# Side chain swaps in an antibody against a GNAT acetyltransferase

The target was a GNAT family N-acetyltransferase from Prevotellaceae. The site lay mostly near the start of its sequence, where a strand runs through a glutamate-rich loop into a helix, with neighbouring strands and another helix alongside.

Target sequence: MHEPIIFEATEANIEYLESINMLLPQLSQSAQPMTIEALNAIITSPDTHLLLLEADGKIVGMCTLAVYYAPTGSKAWIEDVVVDNSMRGKKLGRLLIEHAIEAARKYSPCTLMLTSRPARVAANALYQSVGFEPKTTNVYRLKV

Starting antibody Fv: VH: QVQLQESGPGLVKPSETLSLTCTVSGFSVALYAGHWVRQAPGKGLEWLGVILFGKQTKYNTPFTSRLTISVDTSKNQFSLKLSSVTAADTAVYYCARPDRNAFGHWGQGTLVTVSS VL: EIVLTQSPDFQSVTPKEKVTITCRASQSVGRELHWYQQKPDQSPKLLIKHASHLLSGIPSRFSGSGSGTDFTLTINSLEAEDAATYYCQQGKRKPLTFGQGTKLEIK

Folding the sequences together gives this model.
Amino acid sequence: MHEPIIFEATEANIEYLESINMLLPQLSQSAQPMTIEALNAIITSPDTHLLLLEADGKIVGMCTLAVYYAPTGSKAWIEDVVVDNSMRGKKLGRLLIEHAIEAARKYSPCTLMLTSRPARVAANALYQSVGFEPKTTNVYRLKV
Amino acid sequence: QVQLQESGPGLVKPSETLSLTCTVSGFSVALYAGHWVRQAPGKGLEWLGVILFGKQTKYNTPFTSRLTISVDTSKNQFSLKLSSVTAADTAVYYCARPDRNAFGHWGQGTLVTVSS
Amino acid sequence: EIVLTQSPDFQSVTPKEKVTITCRASQSVGRELHWYQQKPDQSPKLLIKHASHLLSGIPSRFSGSGSGTDFTLTINSLEAEDAATYYCQQGKRKPLTFGQGTKLEIK
């Protein structure tokens, strides 16, 4: 296996679009396909960073770092963390998260957050191993 | 496999329009971004602009009013037009495609001289 | 616009010596810093992408390091064929920019 690479998408191409569409169902079975218009909107949004993971010449993982500002300070979230099922067990998830953390340091000082279901035991172990602490709070959702 | 090649006139008169074409193989111009970079004799590399997947363009600030990048999908080509040229536009012009944000694929370059 | 400043502009080097070229960005580019070699009358050739990833076919004497604003290209044992001009380039933000270049000559 060639050394894996994490990079931020700064322009779209068909390979990225197709790869994202292969990954999205693994994140959520109800995920709708990404369009080129939606992908370009992500790439061009200020302080939104789509990170792509390449292994063996293929895009096999992704996550999104989103930064926003409030009177209480700069805040950042890691969203949509996924590594292709065929590539799991090779520590690629850790590499992806470590790069997202490094990307967030540009915005220091800021609070970096993510959410993860309790059932995702391996992912939760990973997040704590790289320095995330569990936070006890409620997360509320409203579709608008 | 992936190949790019520039073509066009090597001599352009001042105030006229410099026009170059990049012919590609190994990928479709409709589905990948195409970039233009130039290098004046004895000088460094200067990014000019890009036509993106989805056909949006972005140009380097000094060229915003003079540069047009376009694509012809039927010929698998993308093109550069730079209007109102002066001697300062004399350079080797390269077309290029990035691979993972880095320019791994370059054309051979074509020298365009702007002279009376 | 992100300005990249290379150092030195020029260096004359004895074969087998270690060569270090630096690139400083005016603002953070994360790891989106790439290195190119250009020989006279040739297109630039990508050597290293993402600060430290050596491309296939590039000799292992080349290496890169850094993140954020400070980056280094190293040639651990210079060969005669390494005489060329070297450029850094940031891929983080359009407009894409290059360093001014570093010319290496063999003594």

Numbering runs sequentially along each chain, without an antibody scheme, and binder residues are marked heavy or light. All structures and outcomes came from computation, not from experimental measurement. Each round made one swap in the baseline, the best design up to that point.

## The target's glutamates and the light chain's edge

Round 1 swapped K to Q at light position 94, and predicted affinity fell sharply. The lysine, in CDR-L3, had formed a salt bridge with target E11 and a hydrogen bond to the backbone of target T10. Glutamine can donate hydrogen bonds but has no charge, so the missing salt bridge was a likely cause, although the variant could not be placed reliably.

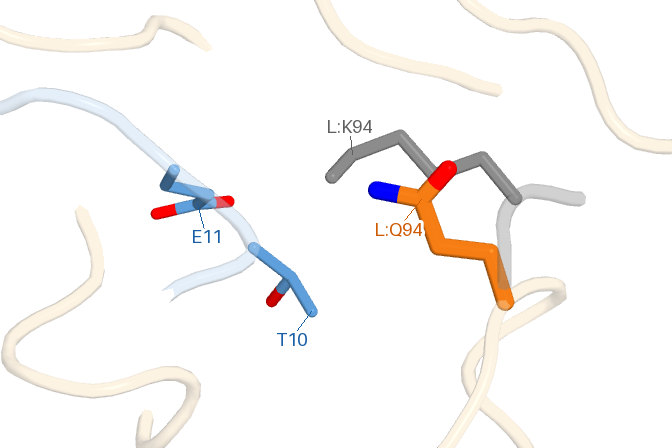
K to Q at light position 94 beside target T10 and E11, with the old side chain gray, the new one orange and target residues blue. Dashes in these pictures mark polar contacts in a single prediction; the text goes by what most predictions agree on, which may be fewer bonds.

Round 2, R to K at heavy position 100, was predicted to leave the antibody far less able to bind. This CDR-H3 arginine had rested against target F7, E54 and I59, formed salt bridges with target E15 and E54, and hydrogen-bonded to the backbone of target G57. Lysine keeps the charge but lacks arginine's flat, branching tip. With no dependable pose to inspect, the result suggested only that charge alone was insufficient.

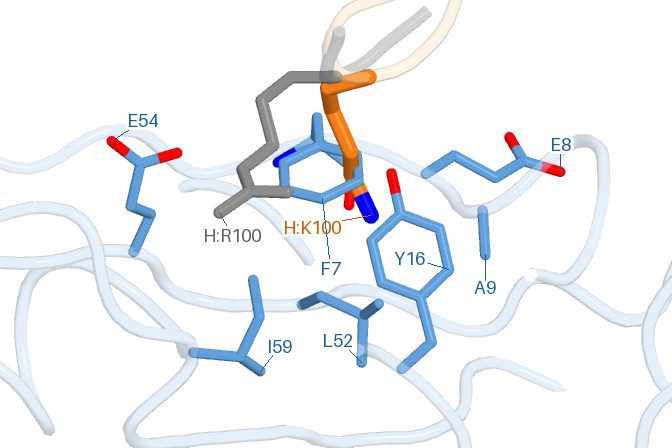
R to K at heavy position 100, laid onto the earlier pose, near target F7, Y16, E54 and I59.

Following S to Q at light position 28 in round 3, modelled binding was much weaker. The CDR-L1 serine had sat against target K106. A longer side chain may have been hard to accommodate, but the variant's placement was uncertain, and that modest contact did not explain so large a loss. The starting design remained the baseline.

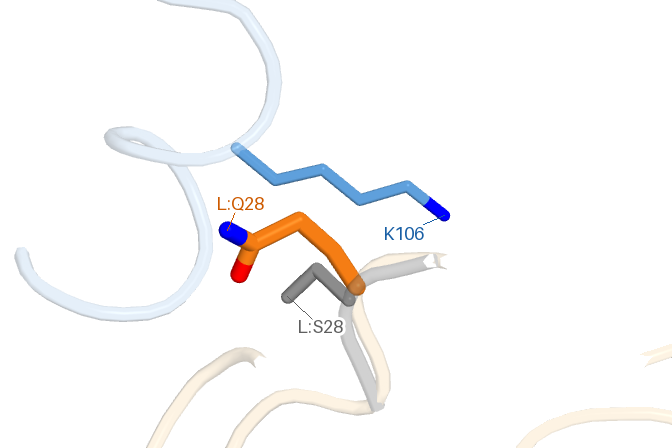
S to Q at light position 28, laid onto the earlier pose, beside target K106.

## The heavy loops across helices and strands

Round 4 swapped F to M at heavy position 53, and predicted affinity improved. The CDR-H2 phenylalanine had touched target A12, N13, I14, L17 and I36. Methionine kept all of these except L17, and its backbone gained a hydrogen bond to target N40, while heavy L52 lost contact with target E11. A slim, flexible side chain may have suited this partly hydrophobic patch better than a bulky benzene ring. The variant became the baseline.

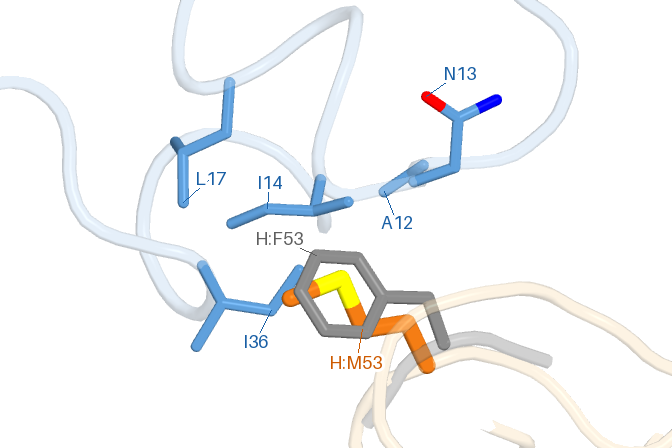
F to M at heavy position 53, among target A12, N13, I14, L17 and I36.

Round 5, R to S at heavy position 100, was expected to leave the antibody about as able to bind as before. Serine gave up arginine's salt bridges and much of its reach, but still touched target F7 and hydrogen-bonded to target E54. Light K49 also gained a salt bridge with that glutamate, which may have compensated. The baseline kept arginine.

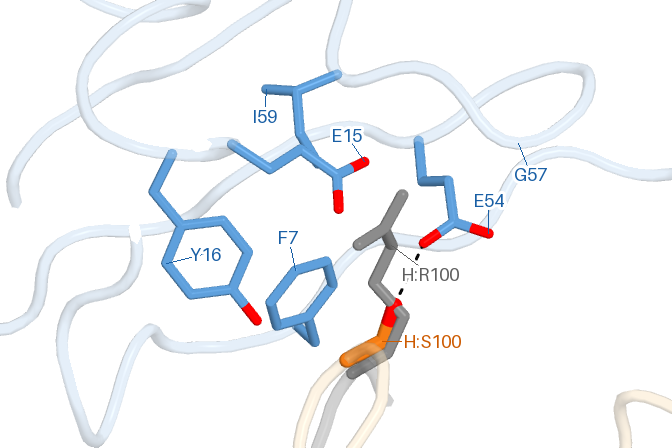
R to S at heavy position 100, with target F7, E15, Y16, E54, G57 and I59.

After round 6 swapped Y to I at heavy position 32, computed binding was far weaker. The CDR-H1 tyrosine had lain against target N13 and I14, where the loop enters the helix. No trustworthy pose emerged, but a short, branched isoleucine plausibly could not cover the surface that the broad ring had.

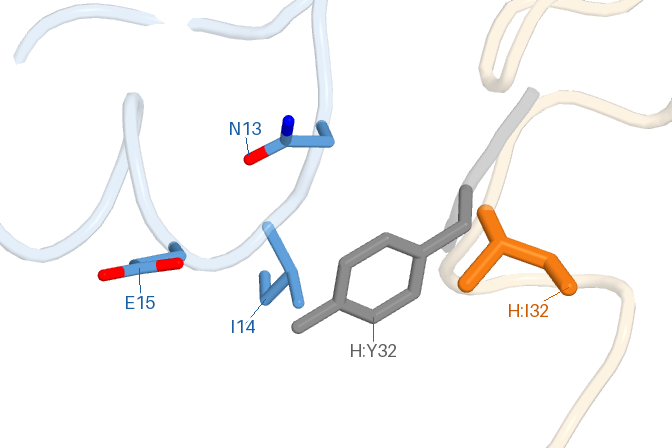
Y to I at heavy position 32, beside target N13, I14 and E15.

Round 7 repeated R to K at heavy position 100, now alongside heavy M53, and predicted affinity dropped steeply. In this baseline, arginine had made its earlier contacts and also touched target Y16. The lysine variant again had no reliable placement. Since uncharged serine had been tolerated, the geometry of the polar contacts seemed to matter more than a positive charge.

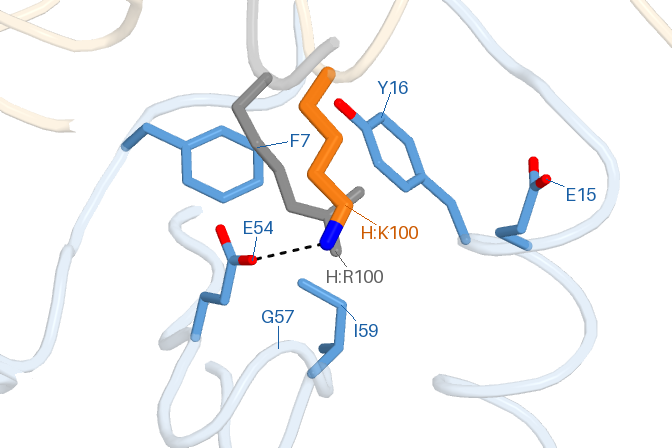
R to K at heavy position 100, among target F7, E15, Y16, E54, G57 and I59.

Round 8, N to S at heavy position 101, was predicted to make the antibody much less able to bind. The asparagine had nestled against target T10, hydrogen-bonding to it and to the backbone of target E8. Serine is also polar, but its short hydroxyl arm probably could not span those partners as the amide had. The modelled complex was too uncertain to confirm this.

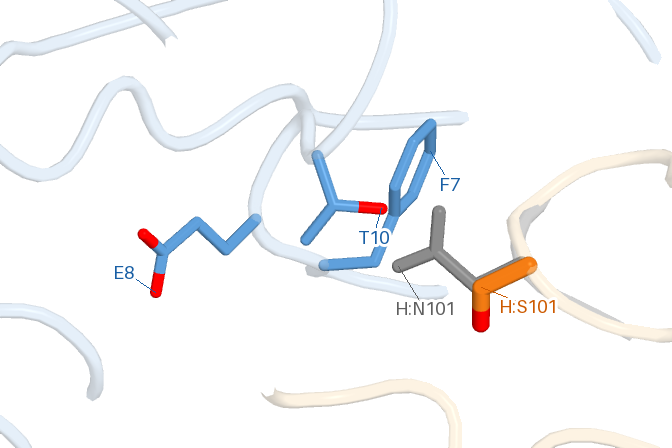
N to S at heavy position 101, near target F7, E8 and T10.

Following L to Q at heavy position 31 in round 9, modelled binding was stronger, and the swap was carried forward. Both residues leaned on target I14 and shared a backbone-to-backbone hydrogen bond with it. Elsewhere, heavy N101 stopped packing against target T10, light E32 lost its hydrogen bond to the backbone of target E8, and heavy D99 came near the like-charged target E15. These shifts did not explain the gain. Glutamine may simply have suited a partly exposed position better.

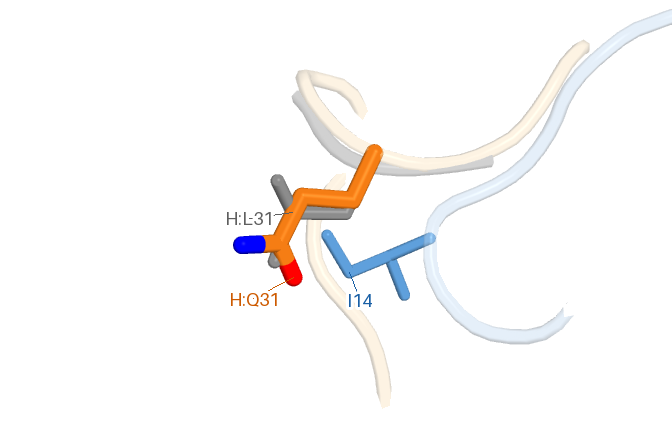
L to Q at heavy position 31, beside target I14.

Round 10 swapped M to I at heavy position 53, with predicted affinity essentially unaltered. Isoleucine still met target A12 and I36, but lost methionine's contact with target N13 and the backbone hydrogen bond to target N40. That bond therefore looked dispensable, and the earlier gain here may have owed more to removing phenylalanine's bulk. Methionine stayed.

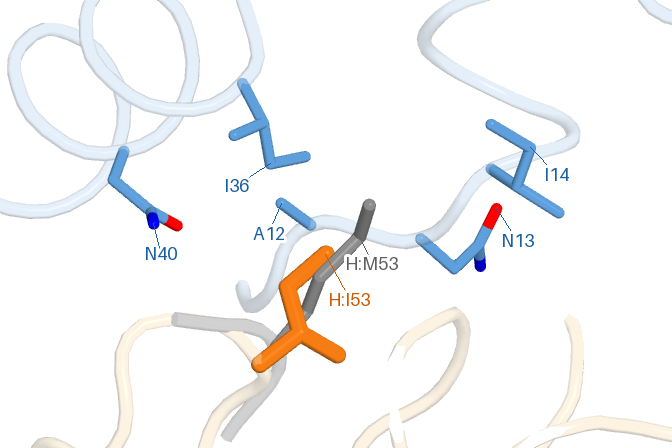
M to I at heavy position 53, with target A12, N13, I14, I36 and N40.

Round 11, R to I at heavy position 100, was expected to leave the antibody far less able to bind. Isoleucine lay against target F7, Y16 and E54 but made none of arginine's salt bridges or hydrogen bonds. Heavy N101 also lost its hydrogen bond to target T10. New contacts, from heavy Y32 to target E15 and from heavy N101 to target F7, apparently did not compensate. Unlike serine, isoleucine offered target E54 only a nonpolar surface, a likely cost.

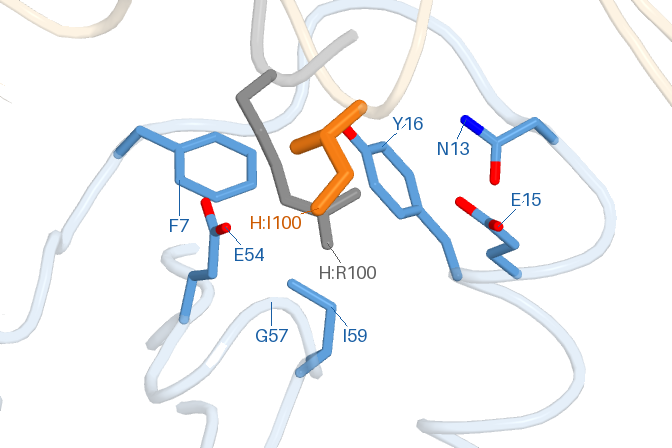
R to I at heavy position 100, near target F7, E15, Y16 and E54.

## Around target E11 and CDR-H2

After round 12 swapped P to L at heavy position 98, computed binding was stronger, and the variant became the baseline. The CDR-H3 proline had only grazed target E11. Leucine settled against it, and heavy N101 regained its packing against target T10. Glutamate has a nonpolar stem beneath its charged tip, and leucine may have filled spare room beside it.

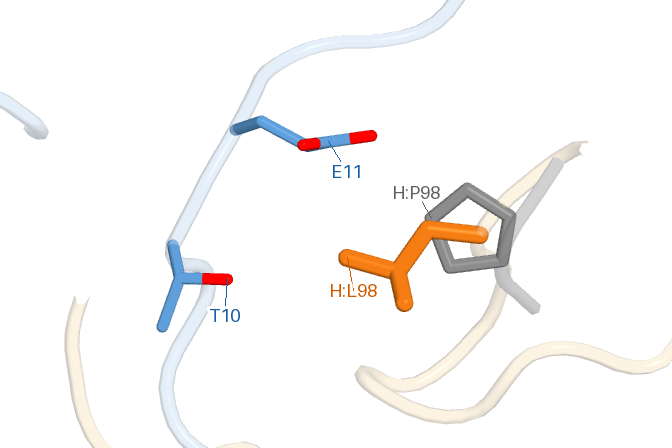
P to L at heavy position 98, beside target T10 and E11.

Round 13 swapped L to D at heavy position 98, and predicted affinity was badly compromised. Aspartate made no lasting contact with the target, and a salt bridge that this baseline had between light K49 and target E54 disappeared. The swap removed leucine's packing and brought a negative charge near target E11, where repulsion probably added to the loss.

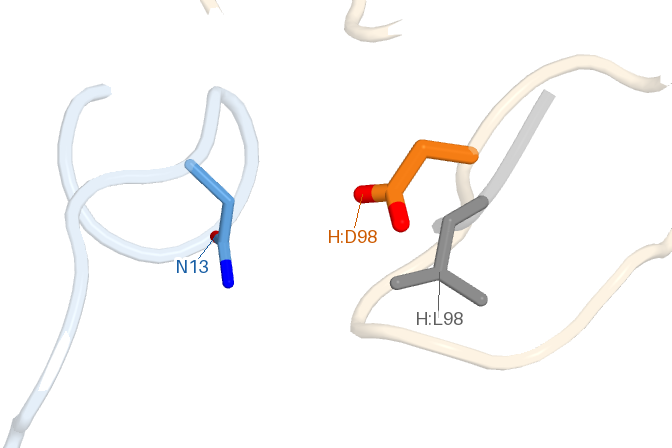
L to D at heavy position 98, with the old binder laid onto the new pose and target N13 drawn.

Round 14, G to S at heavy position 54, left the predicted ability to bind about the same. Both residues merely brushed target N40. Neighbouring heavy M53 lost its contact with target I14 and its backbone hydrogen bond to target N40, again suggesting that the bond was optional. The baseline kept glycine.

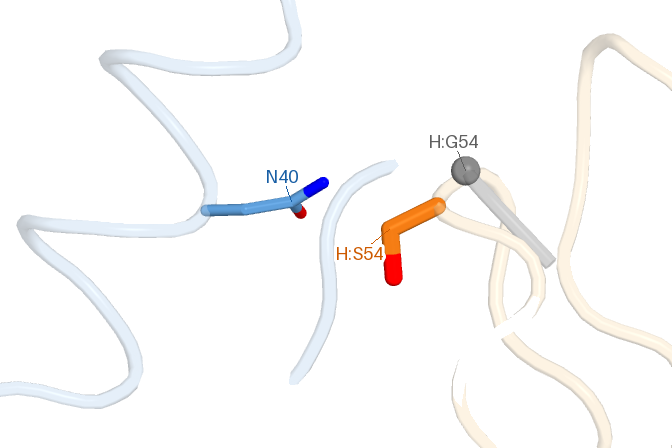
G to S at heavy position 54, beside target N40.

Following M to H at heavy position 53 in round 15, modelled binding was about as strong as before. Histidine kept the contacts with target A12, I36 and N40, lost those with target N13 and I14, and added a hydrogen bond to the backbone of target A12. Its ring, smaller and more polar than phenylalanine's, seemed to trade packing for hydrogen bonding evenly. Methionine was retained.

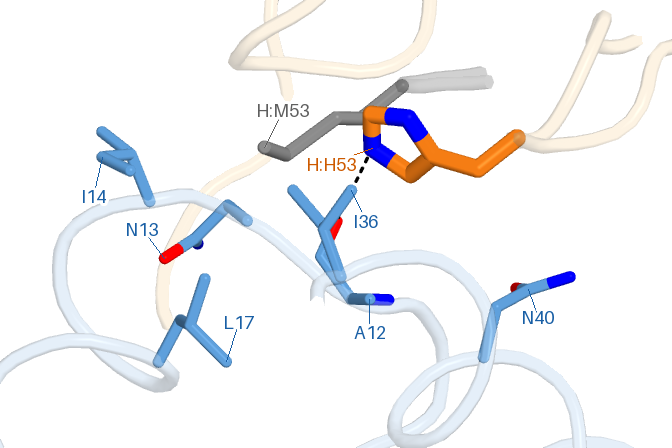
M to H at heavy position 53, among target A12, N13, I14, L17, I36 and N40.

Round 16 swapped H to V at heavy position 35, and predicted affinity fell a long way. The CDR-H1 histidine had hydrogen-bonded to target E11, which valine's side chain cannot do. The variant gave no dependable pose, but depriving an enclosed glutamate of a polar partner was a plausible cause.

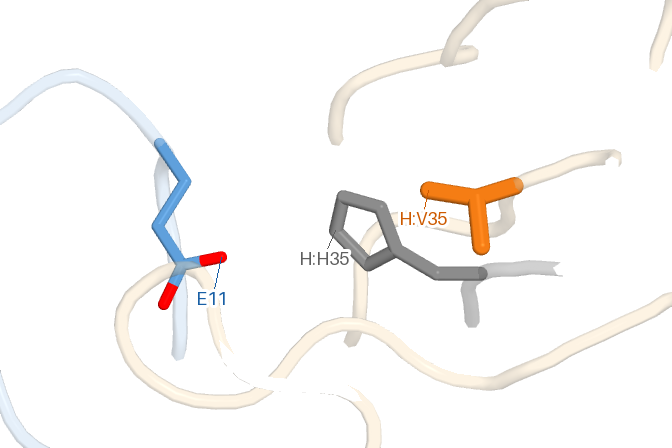
H to V at heavy position 35, beside target E11.

Round 17, V to A at heavy position 50, was expected to leave the antibody roughly as able to bind. Valine had made only glancing contact with target E11, and alanine made no consistent contact at all. There was apparently little to lose, and the swap was not carried forward.

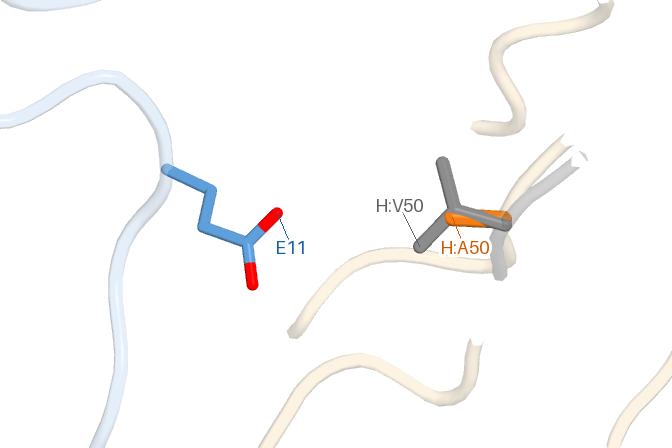
V to A at heavy position 50, near target E11.

## The whole interface

The best design carried three heavy chain swaps: L to Q at position 31, F to M at position 53 and P to L at position 98. It ranked far above the start in predicted binding, and its interface was modelled with confidence.

Final sequences: VH: QVQLQESGPGLVKPSETLSLTCTVSGFSVAQYAGHWVRQAPGKGLEWLGVILMGKQTKYNTPFTSRLTISVDTSKNQFSLKLSSVTAADTAVYYCARLDRNAFGHWGQGTLVTVSS VL: EIVLTQSPDFQSVTPKEKVTITCRASQSVGRELHWYQQKPDQSPKLLIKHASHLLSGIPSRFSGSGSGTDFTLTINSLEAEDAATYYCQQGKRKPLTFGQGTKLEIK

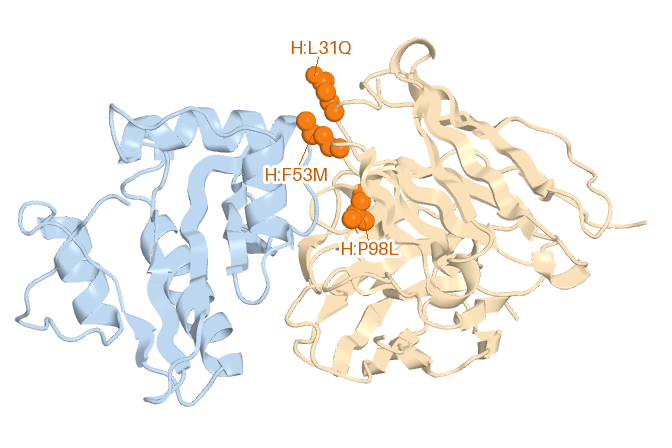
The final complex, with the target pale blue, the binder pale orange and the side chains that differ from the start as orange spheres.

The predictions favored surrounding target E11 with complementary partners: a positive lysine at light 94, a hydrogen-bonding histidine at heavy 35 and a hydrophobic leucine at heavy 98. They also favored asparagine's amide at heavy 101 for target E8 and T10, and tyrosine's ring at heavy 32 for target N13 and I14. Glutamine beat leucine at heavy 31, for unclear reasons.

At heavy 53, the models preferred methionine to phenylalanine and accepted isoleucine or histidine, each of which still reached target A12 and I36. At heavy 100, they favored a well-placed polar partner for target E54: arginine, or serine with light K49 supplying the salt bridge.

The predictions argued against lysine or isoleucine at heavy 100, aspartate at heavy 98, glutamine in place of the small serine at light 28, and removing the charged or hydrogen-bonding partners of target E11.